Side-chain replacements in a minibinder against a response regulatory domain

The target was a response regulatory domain-containing protein from Undibacterium.

Target sequence: MLNSFELTHVNIIGSDEYERAVLGLVLGARAYRVRSFSSLDEFTLPRREAGDTCALLALSWRDLDYGMTLQRIRQISLYMPVLLLSDQVYYHRLAAALESDHVSVLIRPVQKDALLRSIQRTIHAWLESEIA

Starting binder sequence: FIEKLFKRVMRDPTLASYIDAEDFEGVMKLYIDWLKKNGKEDEGVKEIRKKAKVFLVENVGMTEKEADEFIEKTIKKYL

Co-folded model of the target and the binder:
Amino acid sequence: MLNSFELTHVNIIGSDEYERAVLGLVLGARAYRVRSFSSLDEFTLPRREAGDTCALLALSWRDLDYGMTLQRIRQISLYMPVLLLSDQVYYHRLAAALESDHVSVLIRPVQKDALLRSIQRTIHAWLESEIA
Amino acid sequence: FIEKLFKRVMRDPTLASYIDAEDFEGVMKLYIDWLKKNGKEDEGVKEIRKKAKVFLVENVGMTEKEADEFIEKTIKKYL
Repeated sequence: MLNSFELTHVNIIGSDEYERAVLGLVLGARAYRVRSFSSLDEFTLPRREAGDTCALLALSWRDLDYGMTLQRIRQISLYMPVLLLSDQVYYHRLAAALESDHVSVLIRPVQKDALLRSIQRTIHAWLESEIA
Repeated sequence: FIEKLFKRVMRDPTLASYIDAEDFEGVMKLYIDWLKKNGKEDEGVKEIRKKAKVFLVENVGMTEKEADEFIEKTIKKYL
């Protein structure tokens, strides 16, 4: 039985307003509850939500202070699973720096089905780690 | 914003990769609503017929006939 009161939340954190809008439209059409933030500085950890949650980071990796950004991502990953949308150039650096069961990295462009499967897989892995 | 979003989706492979035909219908709806609000229906519909067809064939994998039918159905539905 589907529990309609406990929608899965996706927190989209992205530098590009058009990318955020497309991601929000795609996820919203599939019954995700979406919140959107233009930067990591603007993102606030939710107090408490009914249902599962994850963070979807669609940042512009070229211009970031990697030390501060990685630290912030690791902090967020203590509270929810994190899925990063990376560019090819930054993938290996991000993957190596963020080796974690709760952080996954994808390389743009990401096809819709792969994006959706990765969100579900990331949340599933988080839930399994909590039950165990 | 909406006009730029529609054009960006069609030009940018990163944004195009997130969407299928059903999602693109949603983007078209937003653009059509914007055209009606701004009184630009005639020009905008011509642009949709030309550019959305290319997008649907090249990025969604429709035949040209399927794309034409999809576009006309969508225009009729929301315009």

All structures and binding outcomes here were predicted from computer models of the interface, and none was measured.

Trial 1 made the replacement L15D in the starting binder, the initial reference, and was predicted to be severely deleterious. Leucine in the binder's second helix had rested against target Y18, E19 and V22. The variant could not be placed reliably, perhaps because aspartate brought a negative charge beside E19.

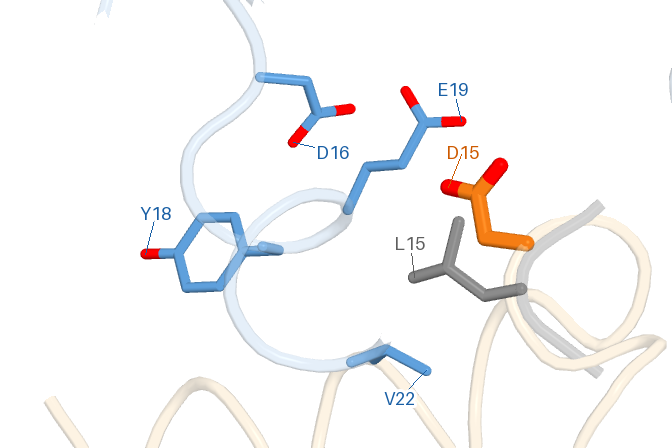
L15D with target D16, Y18, E19 and V22, showing the old side chain in gray, the new in orange and the target's residues in blue. Only one of the repeated predictions is pictured each time, with dashes for its possible hydrogen bonds; the discussion ignores those that don't recur across predictions.

In trial 2, binder Y18F ranked worse than the reference. This second-helix tyrosine had lain among target V22, L23, L85 and L115 and hydrogen-bonded to E19. Phenylalanine kept the nonpolar contacts and added V110 but lost E19, suggesting that the hydroxyl mattered.

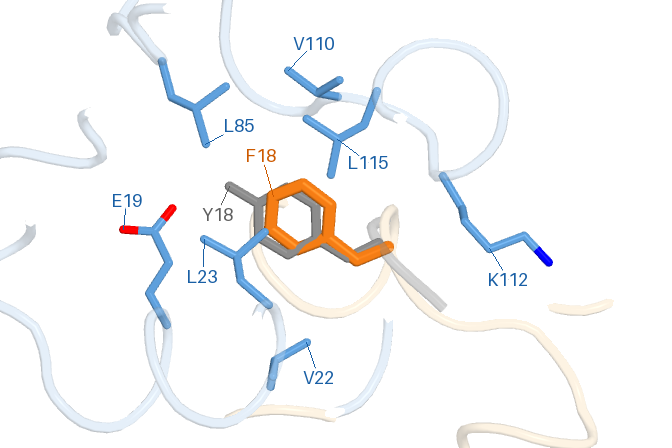
Y18F with target E19, V22, L23, L85, V110 and L115.

Trial 3, K4R in the binder's first helix, was predicted to be neutral. Both long, basic side chains leaned on target Y18, and the reference stayed unchanged.

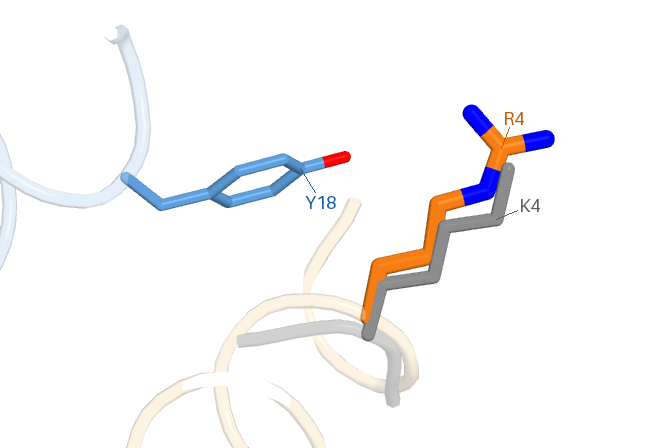
K4R beside target Y18.

Binder Y18R, in trial 4, was predicted to be highly damaging. No dependable binding arrangement emerged. Although arginine can pair with glutamate, its charge probably suited the largely hydrophobic pocket beside target E19 poorly.

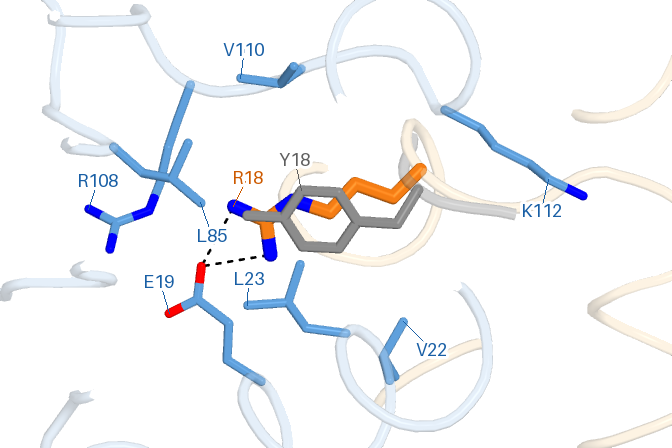
Y18R with target E19, V22, L23, L85 and V110.

Trial 5 introduced binder L15H, which ranked far worse. The binder's position on the target became uncertain. A rigid, polar ring may have fitted badly where leucine had met target Y18, E19 and V22.

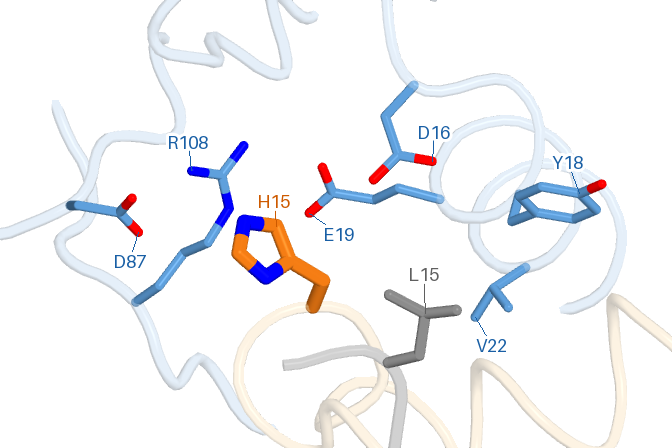
L15H with target D16, Y18, E19 and V22.

Trial 6 combined binder L15F, S17F, D20Y and V27R and was predicted to be strongly deleterious. In the reference, binder S17 had hydrogen-bonded to the backbone of target V110, and binder loop residue D20 had formed salt bridges with target R30 and K112. The replacements removed both polar groups and added bulk, but without a trustworthy complex no single one could be blamed.

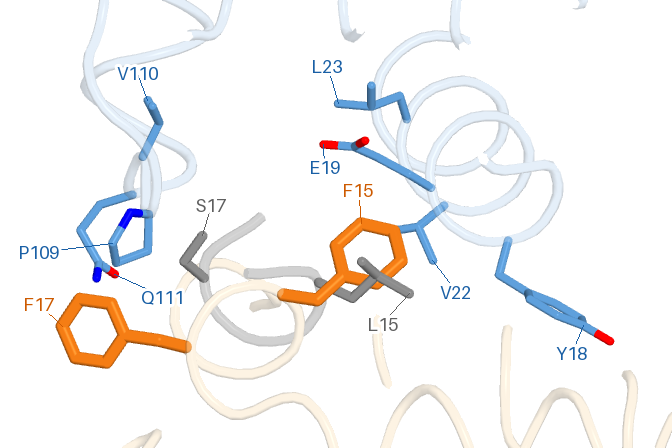
L15F and S17F laid onto the earlier design's pose, with target Y18, E19, V22, P109, V110 and Q111.

The binder loop replacement I19V, trial 7, was predicted to be tolerated, with no real gain. Isoleucine had only grazed target V22, V26 and K112, and the shorter valine still brushed V22, so little contact was at stake.

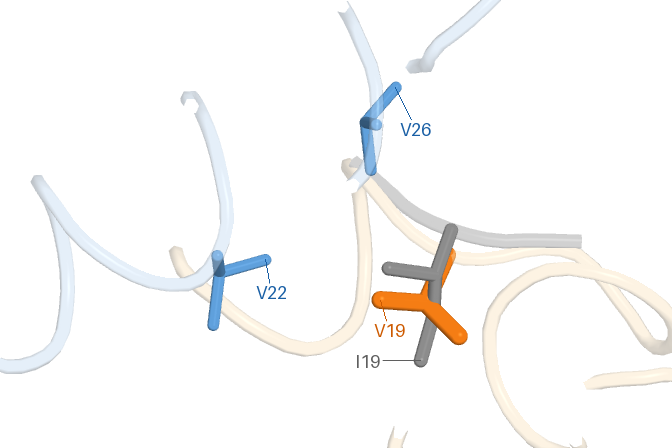
I19V near target V22 and V26.

With binder K4N, L5Y, R8P and Y18H together, trial 8 ranked much worse. Binder K4, L5 and R8 had all lain against target Y18, with R8 also forming a salt bridge to target D16. The variant had no reliable placement. Proline could have disrupted the first helix, and histidine could have underfilled the tyrosine's pocket, but these effects were not separated.

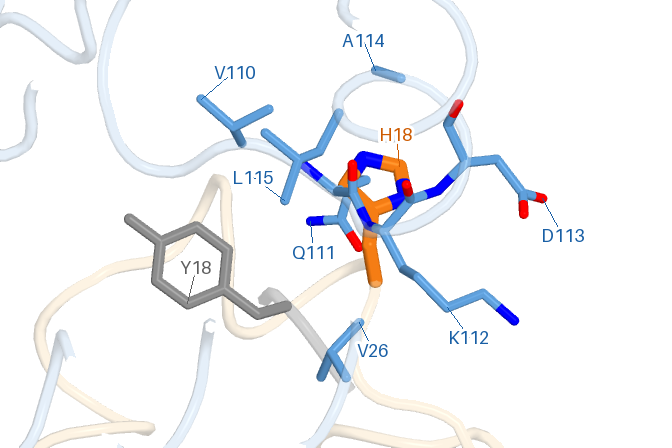
Y18H laid onto the earlier design's pose, with target V26, V110, K112 and L115.

Trial 9, G26K in the binder's third helix, was predicted to be beneficial. Glycine had scarcely reached target L25, whereas lysine lay against it, presumably through its hydrocarbon stem. Binder D23 also gained contact with L25 and a salt bridge to target K112, while binder D20 and D23 lost their bridges to target R30. Better coverage of L25, and perhaps a steadier helix without glycine, could explain the gain. This variant became the reference.

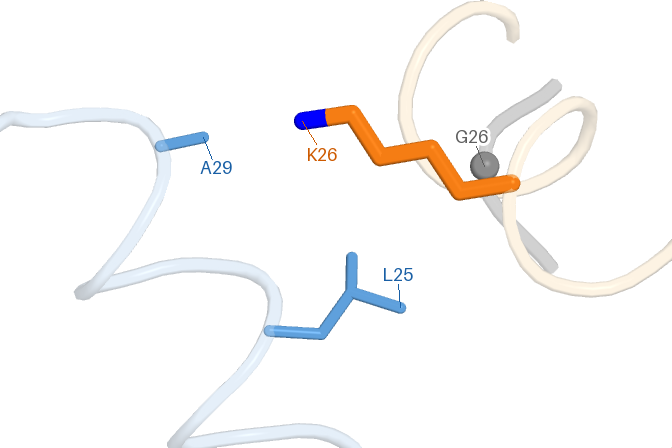
G26K with target L25 and A29.

In trial 10, binder Y18W was predicted to be very damaging. Tryptophan stayed in the pocket and reached target K112, but exchanged the hydrogen bond to target E19 for one to the V110 backbone. Binder T14 lost target R108, and binder S17 lost target P109 and its backbone hydrogen bond with K112. The larger ring seemed to displace the second helix, a cost that new contacts at binder I19 and D20 did not offset.

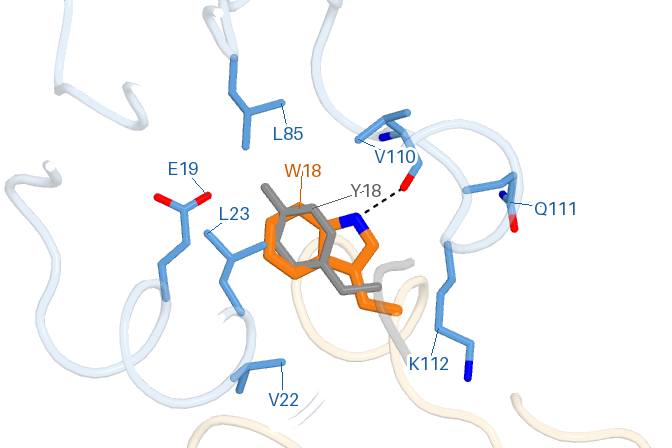
Y18W with target E19, V22, L23, L85, V110 and K112.

Trial 11 shortened a side chain in the binder's third helix with V27A and ranked worse. Valine's light touch on target L25 disappeared, as did the contact between binder D23 and L25. Valine may therefore have helped seat this helix.

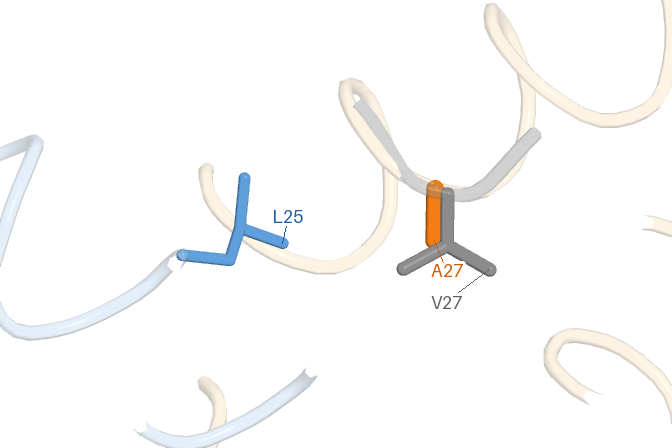
V27A near target L25.

Binder L5N, P13M, S17T and D23N, tried jointly in trial 12, were predicted to be markedly deleterious. The set made L5 polar where it had met target Y18 and A21, and removed the charge that paired D23 with target K112. It also altered the two residues beside target P109. The modelled complex was too uncertain to show which change mattered.

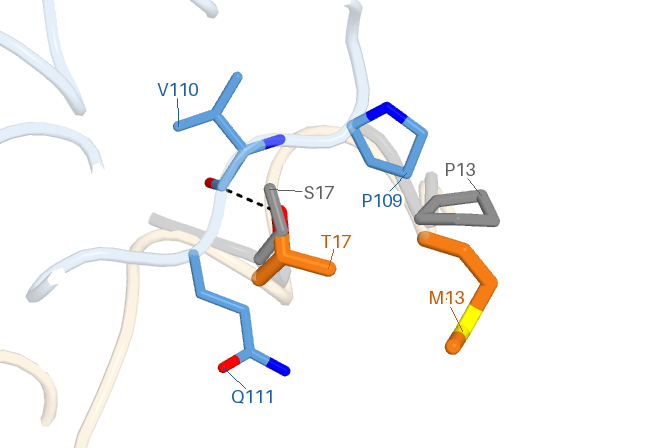
S17T and P13M with target P109, V110 and Q111.

For trial 13, T14Q in the binder's second helix was predicted to be neutral. Glutamine lay against target R108 as threonine had, its extra length bringing no new partner. The reference kept threonine.

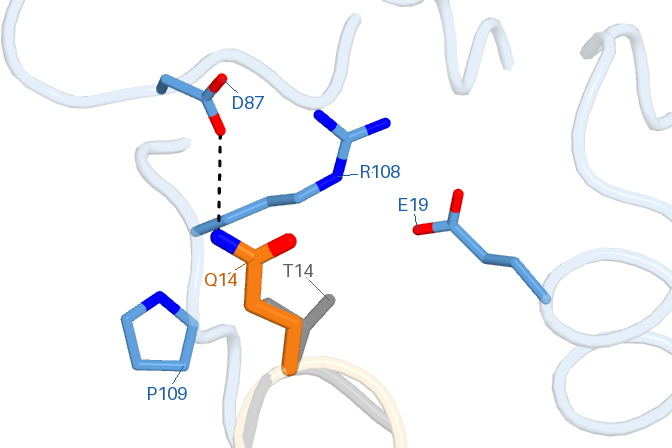
T14Q with target E19, D87, R108 and P109.

Trial 14 brought together binder F1K, R8E, S17N and Y18D and ranked far below the reference. Binder F1 had covered target E17, Y18 and A21. No credible docking was found, plausibly because acidic side chains now occupied the sites facing target D16 and E19, although the individual effects remained unknown.

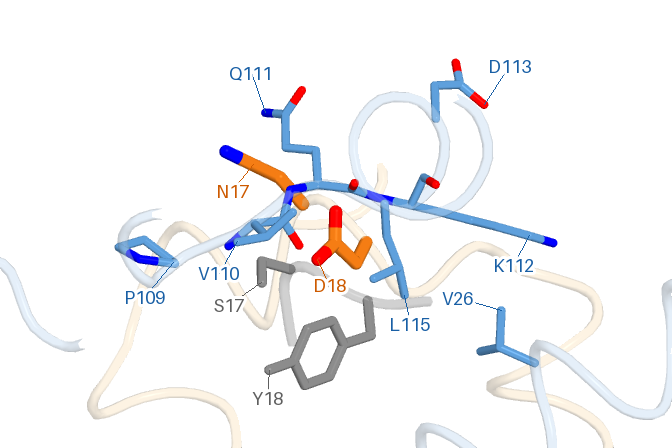
Y18D and S17N laid onto the earlier design's pose, with target V26, P109, V110, K112 and L115.

D23H in the binder's third helix, trial 15, was predicted to be severely damaging. Histidine touched target V26 and K112 but gave up aspartate's contact with L25 and its salt bridge to K112. Losing the bridge without gaining a good hydrophobic fit may have hurt, though the contacts did not fully explain so large a drop.

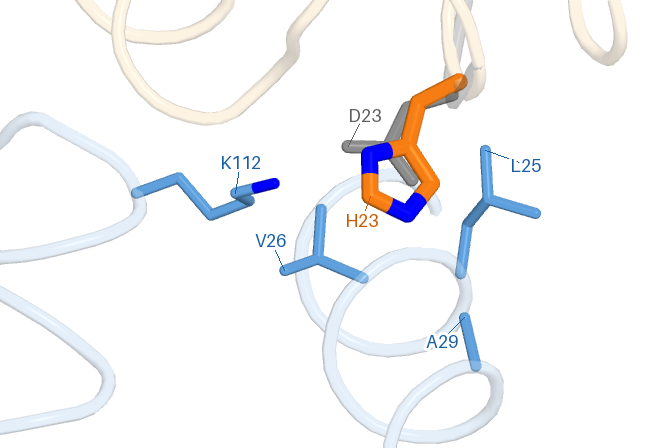
D23H with target L25, V26, A29 and K112.

Trial 16 combined binder F1I, R8N, L15N and D23E and was predicted to be tolerated, ranking about level with the reference. Binder I1 lost target A21, N8 lost the salt bridge to target D16, and N15 lost target Y18 while keeping E19 and V22. Binder E23 traded target L25 for V26 and kept the K112 bridge, and binder E22 gained bridges to target R30 and K112. Gains may have balanced losses. The set was not kept, but it showed that position 15 could accept a small, neutral polar residue in this context.

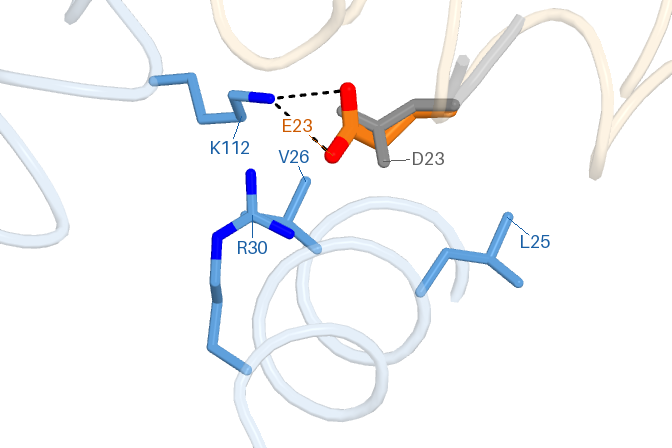
D23E with target L25, V26, R30 and K112.

In trial 17, binder K4V, L15R, S17N and I19W ranked far worse. The variant lacked a convincing bound arrangement. Arginine at position 15 and tryptophan at 19 might have crowded the surface around target V22, but neither was tried alone.

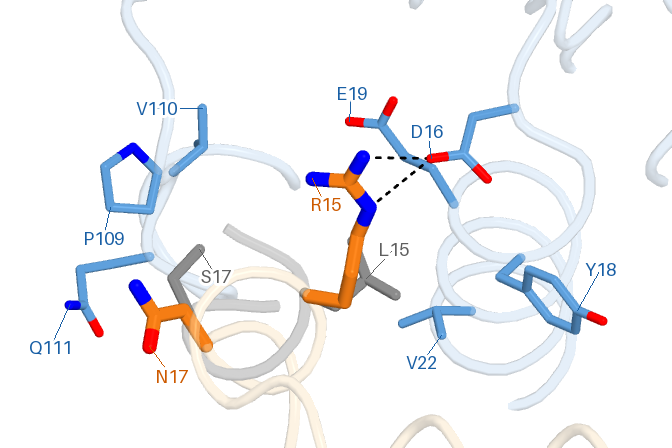
L15R and S17N with target Y18, E19, V22, P109, V110 and Q111.

Trial 18, comprising binder T14Q, S17A, D23I and D33N, was predicted to be advantageous. Binder I23 lay across target L25, V26 and K112, a surface suited to an aliphatic side chain, while binder E22 formed salt bridges with target R30 and K112. Binder A17 kept target P109 but lost Q111 and the hydrogen bonds to V110 and K112. Binder Q14 still met target R108, and N33 made no lasting contact. Elsewhere, binder I19 settled against target V22, binder L15 left it, and binder Y18 lost target L85.

Hydrophobic coverage at position 23, with E22 supplying the charge pairing, was a plausible explanation. However, only T14Q had been tried alone, with neutral effect, so no replacement could take the credit. All four were carried into the new reference.

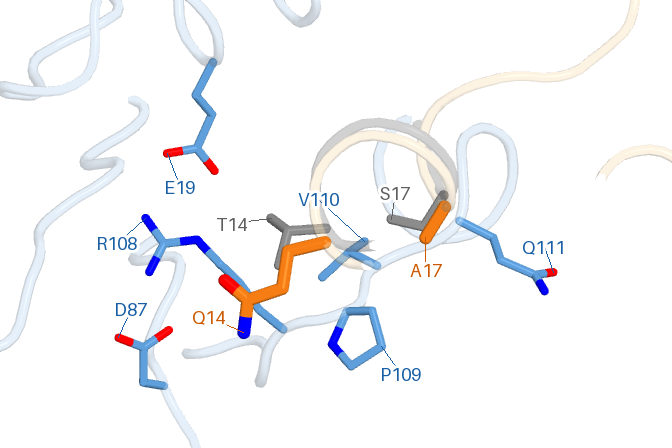
S17A and T14Q with target E19, D87, R108, P109, V110 and Q111.

Trial 19, K50E in the binder's fourth helix, was predicted to be neutral. Neither residue had a persistent target contact, which probably explained why reversing the charge mattered little. It was not retained.

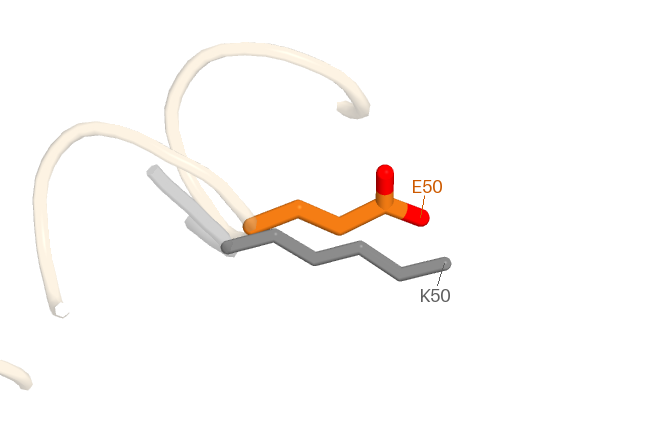
K50E, with no target residue close enough to be drawn.

The best design overall came from trial 18 and carried T14Q, S17A, D23I, G26K and D33N. It ranked far better than the starting binder, and its interface was predicted with confidence.

Final binder sequence: FIEKLFKRVMRDPQLAAYIDAEIFEKVMKLYINWLKKNGKEDEGVKEIRKKAKVFLVENVGMTEKEADEFIEKTIKKYL

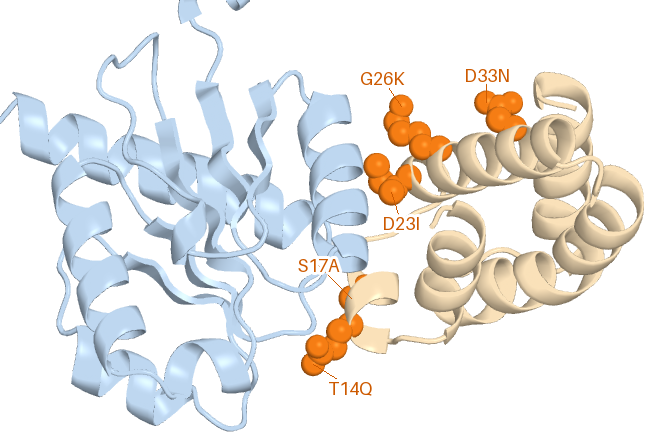
The whole final complex, with the target in pale blue, the binder in pale orange and side chains that differ from the start as orange spheres.

Against this target, the predictions favored tyrosine at binder position 18, with its ring among target V22, L23, V110 and L115 and a hydrogen bond to E19. Phenylalanine was less suitable, and tryptophan and arginine much less so. At binder position 15 they favored leucine and disfavored aspartate and histidine, while asparagine was tolerated within one combination. Binder position 17, beside target P109, held a small residue, serine or alanine, in every well-ranked design.

The predictions also favored covering target L25 and V26 with the binder's third helix: lysine over glycine at 26, valine over alanine at 27, and, as part of a combination, isoleucine at 23, where histidine fared badly. In the final model, binder L30 added to that coverage, and the acidic binder residues D20 and E22 paired with target K112, with E22 also reaching R30. At the other end, binder F1, K4, L5 and R8 surrounded target Y18, and R8 paired with target D16. Binder positions 4, 14, 19 and 50 accepted the single replacements tried, whereas added bulk or charge at positions 15 and 18 was what the predictions most consistently disfavored.